Designing a minibinder against a Campylobacter concisus carrier domain

The starting design is a 92-residue helical minibinder that rests its third and fourth helices against the target, a carrier domain-containing protein from Campylobacter concisus. All structures and binding outcomes here are computed, and none has been checked by experiment.

Target sequence: MNEAKKLLTEISKGDISENEQNLLTGGIIDSLDVMELVELISKKFGEINASDINSSDFESISAINSLINRIKAKND

Starting binder sequence: SEKEEIKKIVEKMKGAESPEEVLKISALLKPLVKALITDEKKREKLLKVVDREGKNAVVLIERKEKKGIPPSKALEFMVQLEKQIIEKILDQ

Structure prediction before any mutation:
């Protein structure tokens, strides 16, 4: 299940290609979008601290999915 | 270094309590980027990021004030992201 794509859809950013590698640096999403994603991840999958986040975590759908999996594992 | 000097000024946004403080910091960053970053493409990308992130921080403060919520934790996160984006652009 593509959790990242679900979350991006929730913030009205669902039309993003799986191939996109510059979501944040390319301006497709911005830091406000990242803030919303972090809140959704925290509510659904477990607590996130600001120090645990790297900007590269938000550059692709794959990277966001990897972050979600790390947060799930951390809260296991 | 140029990277560290720019990031140090961005760090000041963590303490911002009003949109005016954020805009002052953003206004300091723009001439600093112009003076320190000689690569034209990196300079242009960085100026866009500084402008965008300053505006986003203003929006964030305004949203948190509307809800009666302190903006400080969210600003810390935005500042961390901005510093990392700056580093990525400069290290390309």
């Amino acid at each position: 299940m593509n959790e990242a794509k679900k979350l991006l859809t929730e913030i009205s950013k669902g039309d993003i290609s799986e191939n996109e590698q510059n979501l944040l640096t390319g301006g497709i999403i911005d830091s406000l979008d990242v803030m919303e994603l972090v809140e959704l991840i925290s509510k659904k999958f477990g607590e996130i601290n600001a120090s645990d986040i790297n900007s590269s975590d938000f550059e692709s759908i794959s990277a966001i999915n990897s972050l979600i999996n790390r947060i799930k594992a951390k809260n296991d | 270094s140029e990277k560290e000097e720019i990031k140090k000024i961005v760090e000041k946004m963590k303490g911002a309590e009003s949109p005016e403080e954020v805009l002052k910091i953003s206004a300091l960053l723009k001439p600093l980027v112009k003076a320190l970053i000689t690569d034209e493409k990196k300079r242009e990308k960085l100026l866009k990021v500084v402008d965008r992130e300053g505006k986003n921080a203003v929006v964030l403060i305004e949203r948190k004030e509307k809800k009666g919520i302190p903006p400080s934790k969210a600003l810390e996160f935005m500042v961390q992201l901005e510093k990392q984006i700056i580093e990525k652009i400069l290290d390309q």

On binder helix 3, Glu53 and Asn56 hydrogen-bond to the target's Ser31, and Asn56 also to its Asp30. The binder's Asn56, Val59 and Leu60 gather around target Leu32, while its Arg63 and Lys64 form salt bridges with target Glu36 and Glu39.

On binder helix 4, Phe77 lies against target Met35, Val38, Ala50 and Ile53, and Leu81 against target Val34 and Ser55. The binder's Gln80 and Gln84 hydrogen-bond to the target backbone, and its Lys88 pairs with target Glu59. Each candidate is made from the current lead and compared with it, beginning with this design.

1. Mutating asparagine 56 to glutamine and phenylalanine 77 to leucine is predicted to make the binder bind worse. No reliable pose emerges, so the new contacts cannot be read. The pair disturbs both helices at once, lengthening the amide beside target Asp30 and Ser31 and removing the ring beside target Met35 and Val38. This candidate alone cannot divide the blame, and the starting design stays.

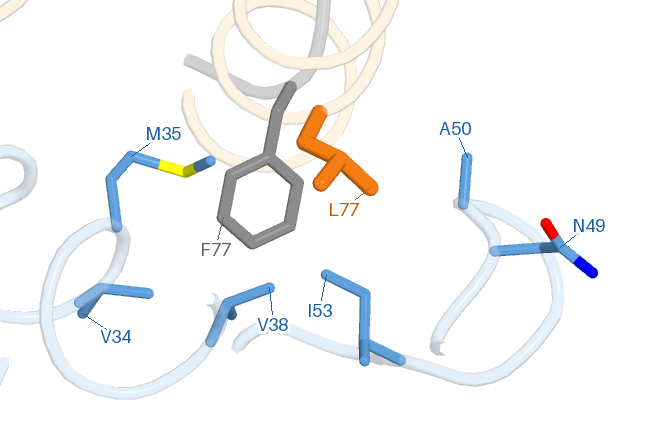
Phenylalanine 77 to leucine near target Met35, Val38, Ala50 and Ile53, with the old side chain gray, the new one orange and target residues blue. These views use one predicted model apiece and draw its polar contacts as dashes; the text counts only contacts that most of the models share.

2. The predicted effect of phenylalanine 77 to leucine on its own is about neutral. Leucine keeps the contacts with target Met35, Ala50 and Ile53 but falls short of Val38, so a smaller hydrophobic side chain seems adequate in this setting. By inference, Gln56 is the likelier source of trouble in candidate 1. The current lead is unchanged.

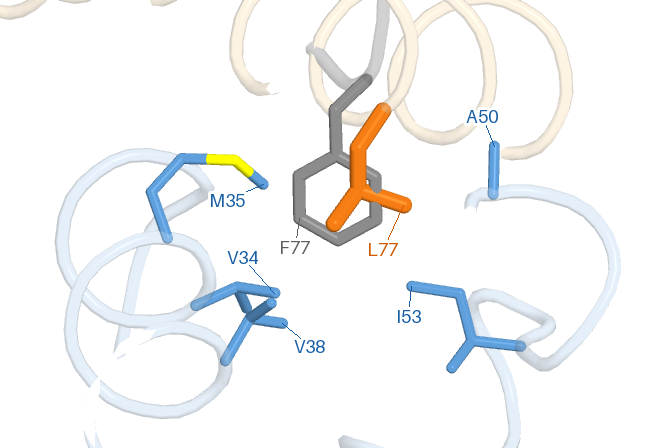
Phenylalanine 77 to leucine, with target Val34, Met35, Val38, Ala50 and Ile53.

3. When lysine 88 is mutated to glycine, predicted binding should stay much the same. Glycine gives up both the contact with target Thr25 and the salt bridge to target Glu59. Exposed salt bridges often contribute little because water competes for both charges, which may be the case here. The mutation is not kept.

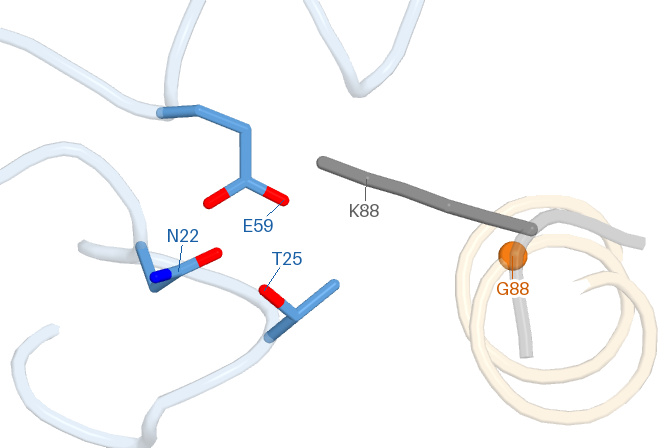
Lysine 88 to glycine, with target Asn22, Thr25 and Glu59.

4. Predicted binding with leucine 81 to serine worsens, and the complex has no dependable pose. The leucine sits in the middle of the contact face of helix 4, against target Val34 and Ser55. A small polar serine probably leaves that space unfilled, so the current lead retains Leu81.

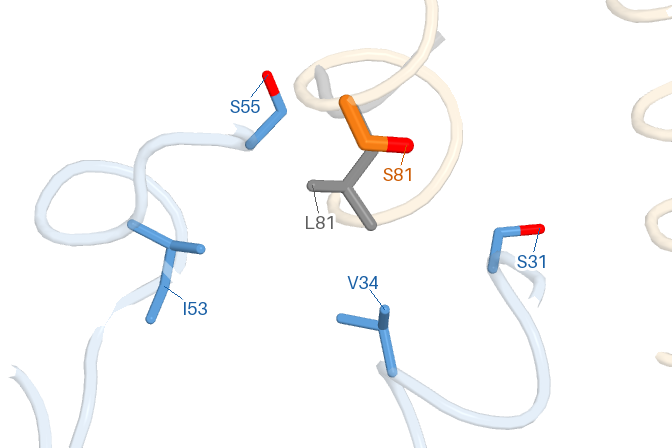
Leucine 81 to serine, laid onto the earlier design's pose, with target Ser31, Val34, Ile53 and Ser55.

5. Mutating threonine 38 to proline, glutamine 84 to serine and isoleucine 85 to leucine is predicted to make binding far better. Binder position 38 lies in a loop and makes no lasting target contact with either side chain. Ser84 keeps glutamine's contact with target Asn54 and its bond to the Ser55 backbone, and adds a hydrogen bond to Ser55 itself. Leu85 lies against target Ser55, whereas isoleucine touched Leu24, and binder Gln80 now packs against target Ala50 and Ile53. A shorter residue at 84 may let the helix settle closer, but no single mutation can be credited. All three pass into the new lead.

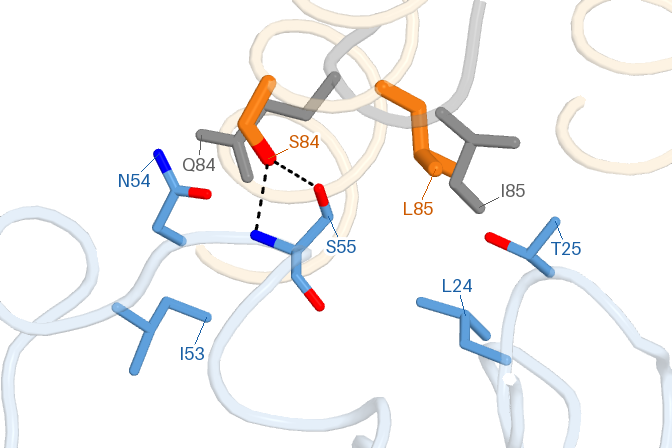
Glutamine 84 to serine and isoleucine 85 to leucine, with target Leu24, Thr25, Ile53, Asn54 and Ser55.

6. The predicted effect of lysine 73 to isoleucine with leucine 81 to methionine is a large reduction in binding. Lys73 only brushes target Ile48 and Asn49, and isoleucine makes no stable contact. Met81 keeps target Val34 and Ser55 but trades Leu24 and Ser31 for Ile53, Asn54 and Phe58. The flexible chain may fit less snugly than branched leucine, although the mutations are not separated. Neither is kept.

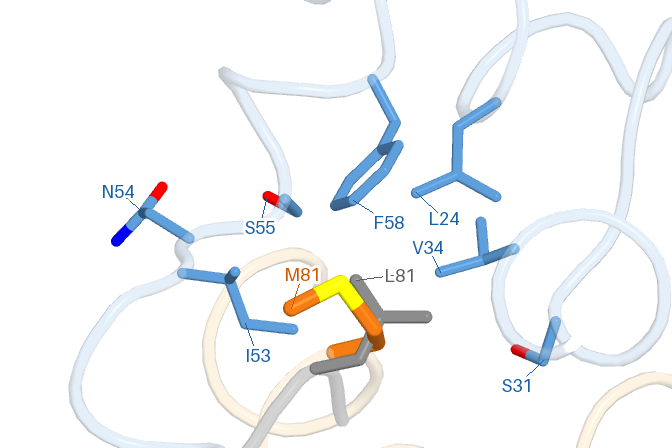
Leucine 81 to methionine, with target Leu24, Ser31, Val34, Ile53, Asn54, Ser55 and Phe58.

7. With leucine 60 mutated to lysine, predicted binding should weaken sharply. Leucine only grazes target Leu32 and Met35 in the current lead, while lysine rests against Leu32. Some contacts appear elsewhere, but binder Asn56, Met78 and Leu81 lose their packing with target Leu32, Met35 and Ser31, respectively. A charge beside this hydrophobic patch plausibly unsettles the neighbouring residues. Leu60 stays.

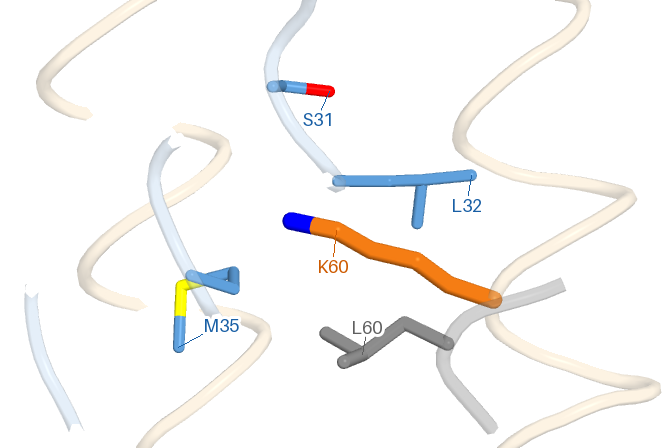
Leucine 60 to lysine, with target Ser31, Leu32 and Met35.

8. Modelled binding with glutamate 53 to arginine, valine 59 to threonine and lysine 73 to tyrosine worsens greatly, leaving no trustworthy pose. Arginine reverses the charge of a hydrogen-bond partner of target Ser31. Threonine introduces a hydroxyl where valine meets target Leu32, and tyrosine puts a ring at the rim near target Ile48 and Asn49. Any of these could be responsible, and all are dropped.

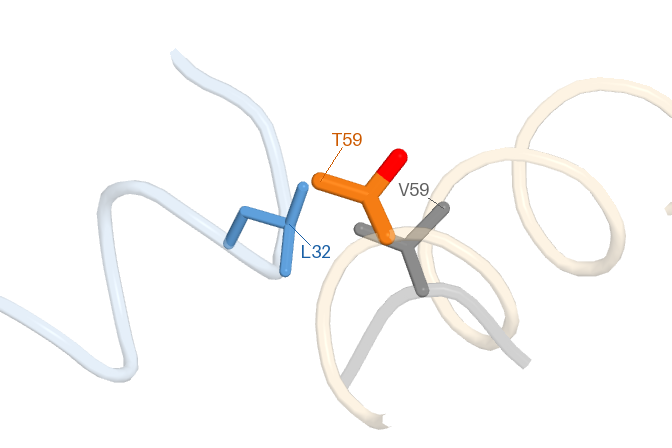
Valine 59 to threonine, with target Leu32.

9. Mutating glutamate 53 to alanine, asparagine 56 to glycine and phenylalanine 77 to isoleucine is predicted to make binding far worse. Ala53 and Gly56 both lose their hydrogen bonds to target Ser31, and glycine, which also tends to destabilize helices, scarcely reaches target Leu32. Ile77 keeps the hydrophobic contacts with target Met35, Val38, Ala50 and Ile53 but loses Ile48 and Asn49. Stripping the polar partners from Ser31 is a plausible cause, though it is not tested separately. The current lead stands.

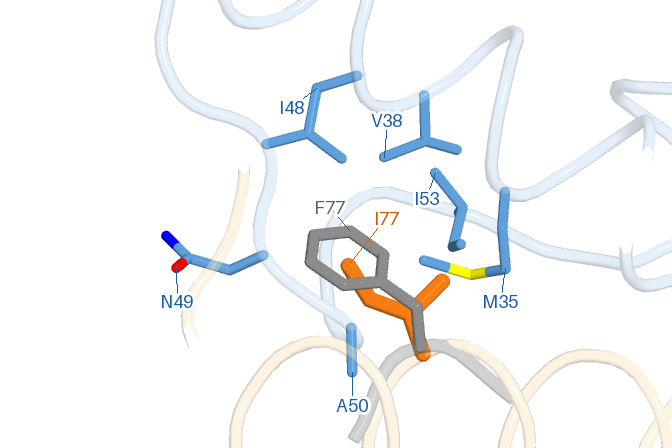
Phenylalanine 77 to isoleucine, with target Met35, Val38, Ile48, Asn49, Ala50 and Ile53.

10. The computed effect of glutamate 76 to arginine, phenylalanine 77 to leucine and leucine 81 to isoleucine is a reduction in binding. Position 76 only skims target Ala50 with either charge. Leu77 loses target Ile48 and Asn49, while Ile81 exchanges target Leu24 and Ser31 for Phe58. Binder Gln80 and Ser84 also lose their bonds to the target backbone, suggesting that the reshaped side chains together seat helix 4 less well. None is carried forward.

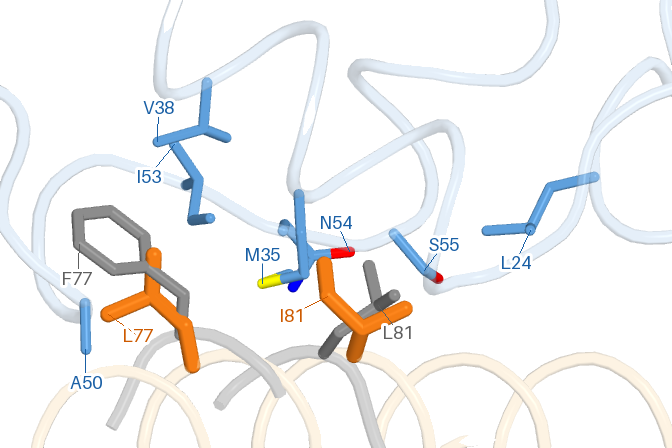
Leucine 81 to isoleucine and phenylalanine 77 to leucine, with target Leu24, Met35, Val38, Ala50, Ile53, Asn54 and Ser55.

11. When methionine 78 becomes tyrosine, predicted binding should weaken. Methionine lies against target Met35, whereas tyrosine leans on target Ser31 without a hydrogen bond, and binder Leu81 loses its own contact with that serine. The large ring may be crowding this spot. The current lead keeps Met78.

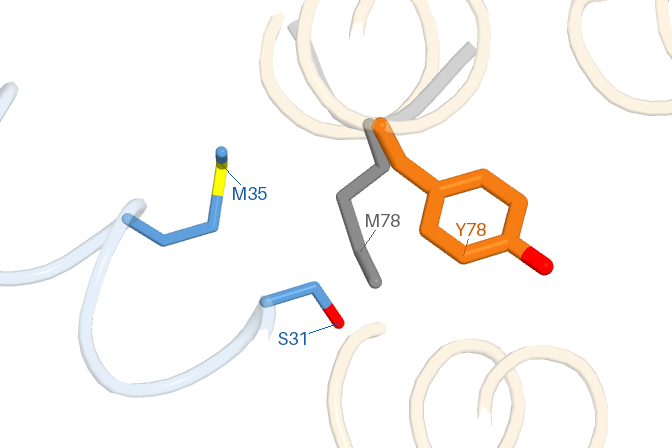
Methionine 78 to tyrosine, with target Ser31 and Met35.

12. Predicted binding with glutamine 80 to alanine improves. Alanine gives up the hydrogen bond to the backbone of target Ile53 but still packs against Ala50 and Ile53. Meanwhile binder Ser84 gains a hydrogen bond to target Asn54, and binder Met78 reaches target Ser31. A small, helix-favoring residue probably allows a closer fit that is worth more than the lost bond. Ala80 joins the lead.

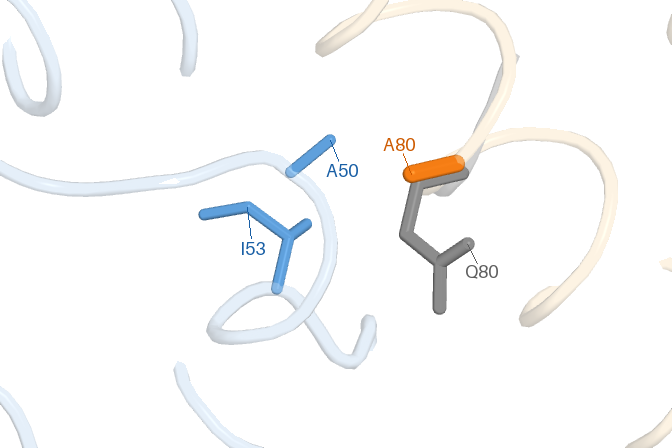
Glutamine 80 to alanine, with target Ala50 and Ile53.

13. Mutating asparagine 56 to tyrosine, serine 84 to threonine and leucine 85 to asparagine is predicted to make binding far worse, and no convincing pose is found. Tyrosine is much bulkier than the amide that fits beside target Ser31 and Leu32. Threonine adds a methyl group where serine bonds to target Asn54 and Ser55, and asparagine replaces the hydrophobic side chain resting on Ser55. Their separate costs are unknown, and the current lead remains.

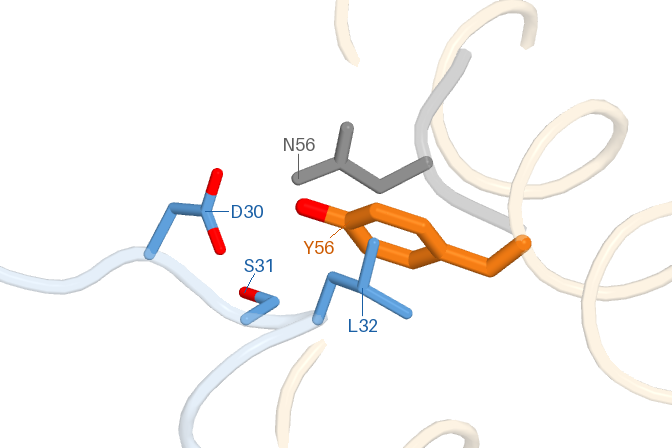
Asparagine 56 to tyrosine, with target Asp30, Ser31 and Leu32.

14. The predicted effect of valine 10 to alanine, valine 58 to alanine and methionine 78 to leucine is a large loss of binding, again without a reliable pose. Neither valine makes lasting contact with the target, so shrinking them might act through the binder's own fold. Leucine replaces the flexible methionine that spans target Ser31 and Met35. The contacts cannot tell these explanations apart, and the candidate is set aside.

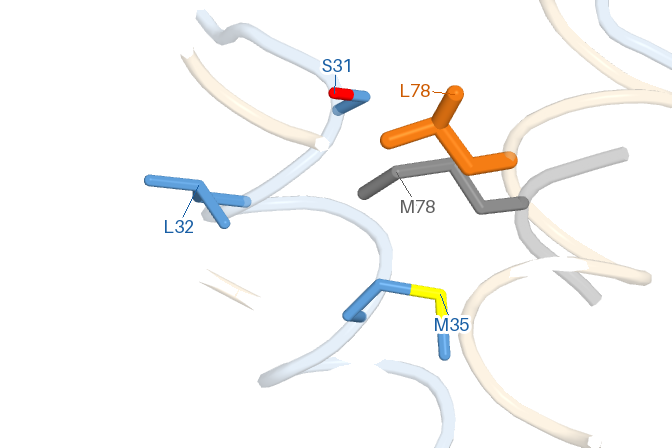
Methionine 78 to leucine, with target Ser31, Leu32 and Met35.

15. When asparagine 56 alone is mutated to glutamine, predicted binding should weaken greatly. Glutamine still hydrogen-bonds to target Ser31, even adding a bond to its backbone, and touches Asp30. However, it leaves target Leu32, and binder Ala80 loses target Ala50. The chemistry of the amide is unchanged, so the extra methylene appears to be a poor fit, consistent with candidate 1. Asn56 is retained.

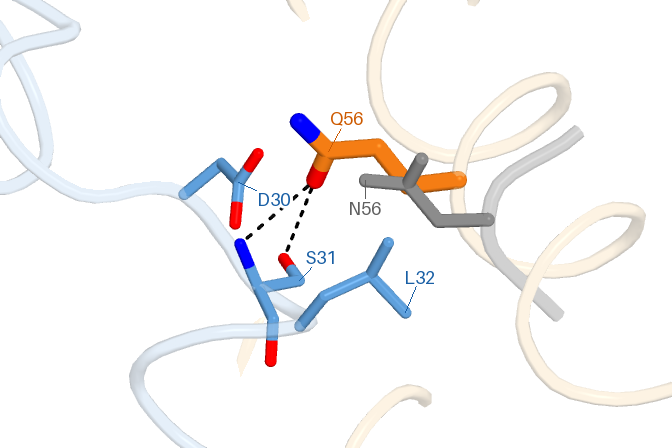
Asparagine 56 to glutamine, with target Asp30, Ser31 and Leu32.

16. Modelled binding with phenylalanine 77 to leucine, made in the current lead, worsens greatly. Leucine keeps target Met35, Asn49, Ala50 and Ile53 but loses Val38 and Ile48, and a new salt bridge from binder Lys73 to target Glu47 does not compensate. The same mutation is about neutral in candidate 2, so its cost evidently depends on the rest of the binder, in a way the contacts only partly explain. The current lead is unchanged.

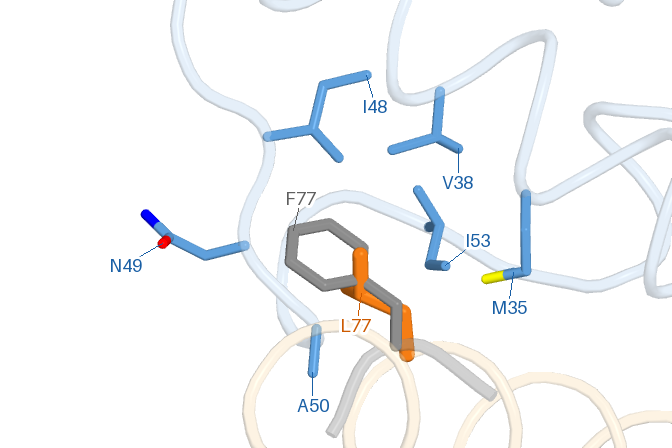
Phenylalanine 77 to leucine, with target Met35, Val38, Ile48, Asn49, Ala50 and Ile53.

17. Mutating phenylalanine 77 to leucine together with methionine 78 to histidine is predicted to make binding better. Leu77 touches the same target residues as in candidate 16, while His78 replaces methionine's packing on target Ser31 and Met35 with a hydrogen bond to Ser31. Binder Arg52 now engages target Leu24 and Asp30, and binder Lys45 reaches target Thr25, although binder Ser84 loses its bond to target Asn54. Only His78 distinguishes this candidate from the previous one, so it accounts for the recovery, perhaps because a compact polar ring can bond to the serine where tyrosine only leans on it. Histidine is untested alongside Phe77. Both mutations enter the lead.

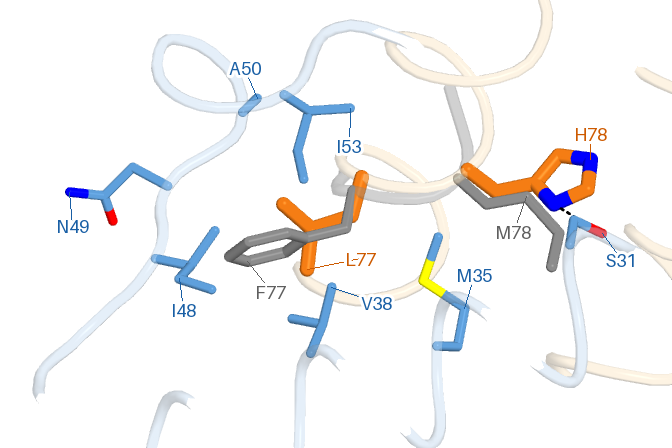
Phenylalanine 77 to leucine and methionine 78 to histidine, with target Ser31, Met35, Val38, Ile48, Asn49, Ala50 and Ile53.

18. The predicted effect of glutamate 2 to alanine, asparagine 56 to glutamine and lysine 67 to alanine is a large reduction in binding. Position 2 has no lasting target contact, and Ala67 loses only a glancing one with target Glu39. Gln56 stays against target Leu32 but moves its hydrogen bond from Asp30 to Ser31. Binder Glu53 loses its packing and backbone bond with Ser31, and binder Arg52 leaves Asp30. Given candidate 15, glutamine is the main suspect, probably because its length disturbs this polar network. The mutations are not kept.

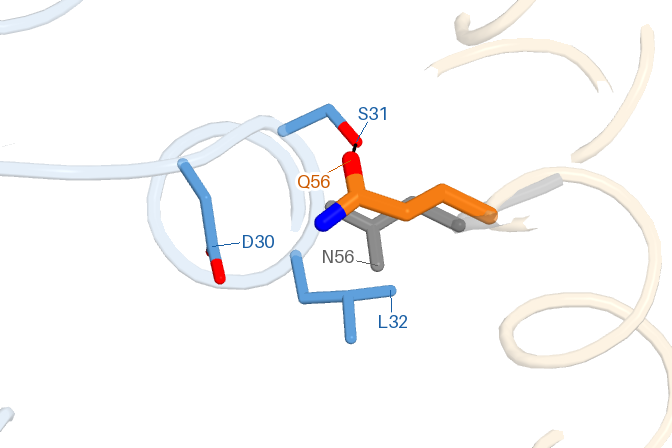
Asparagine 56 to glutamine, with target Asp30, Ser31 and Leu32.

Candidate 17 is the best design overall, with a confidently modelled interface and far better predicted binding than the start. It carries Pro38, Leu77, His78, Ala80, Ser84 and Leu85.

Final binder sequence: SEKEEIKKIVEKMKGAESPEEVLKISALLKPLVKALIPDEKKREKLLKVVDREGKNAVVLIERKEKKGIPPSKALELHVALEKSLIEKILDQ

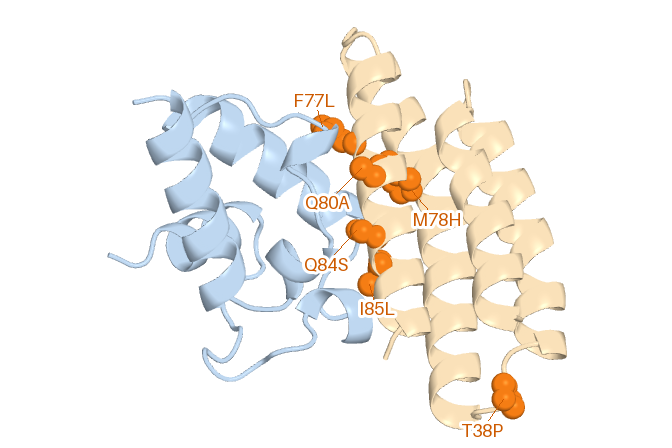
The whole final complex, with the target pale blue, the binder pale orange and the side chains that differ from the start as orange spheres.

For this target, the predictions favor a hydrophobic core on binder helix 4. Leu81 is its centre, touching target Leu24, Val34, Met35, Ile53 and Phe58, and no variant replacing it does as well. Position 77 needs a hydrophobic side chain against target Met35, Ala50 and Ile53, and in the later designs leucine is favored there only with His78. Small residues suit the surface from target Ala50 to Ser55: alanine at 80 and, on the evidence of a combined change, serine at 84 with leucine at 85.

Around target Asp30 and Ser31, the predictions favor polar side chains of the right length, namely binder Glu53, Asn56 and His78, with hydrophobic Val59 and Leu60 beside target Leu32 and Met35. They disfavor glutamine at 56, lysine at 60, tyrosine at 78 and serine at 81. The salt bridge from binder Lys88 appears dispensable, at least in the starting design, and throughout, a close fit seems to matter more than any one added bond.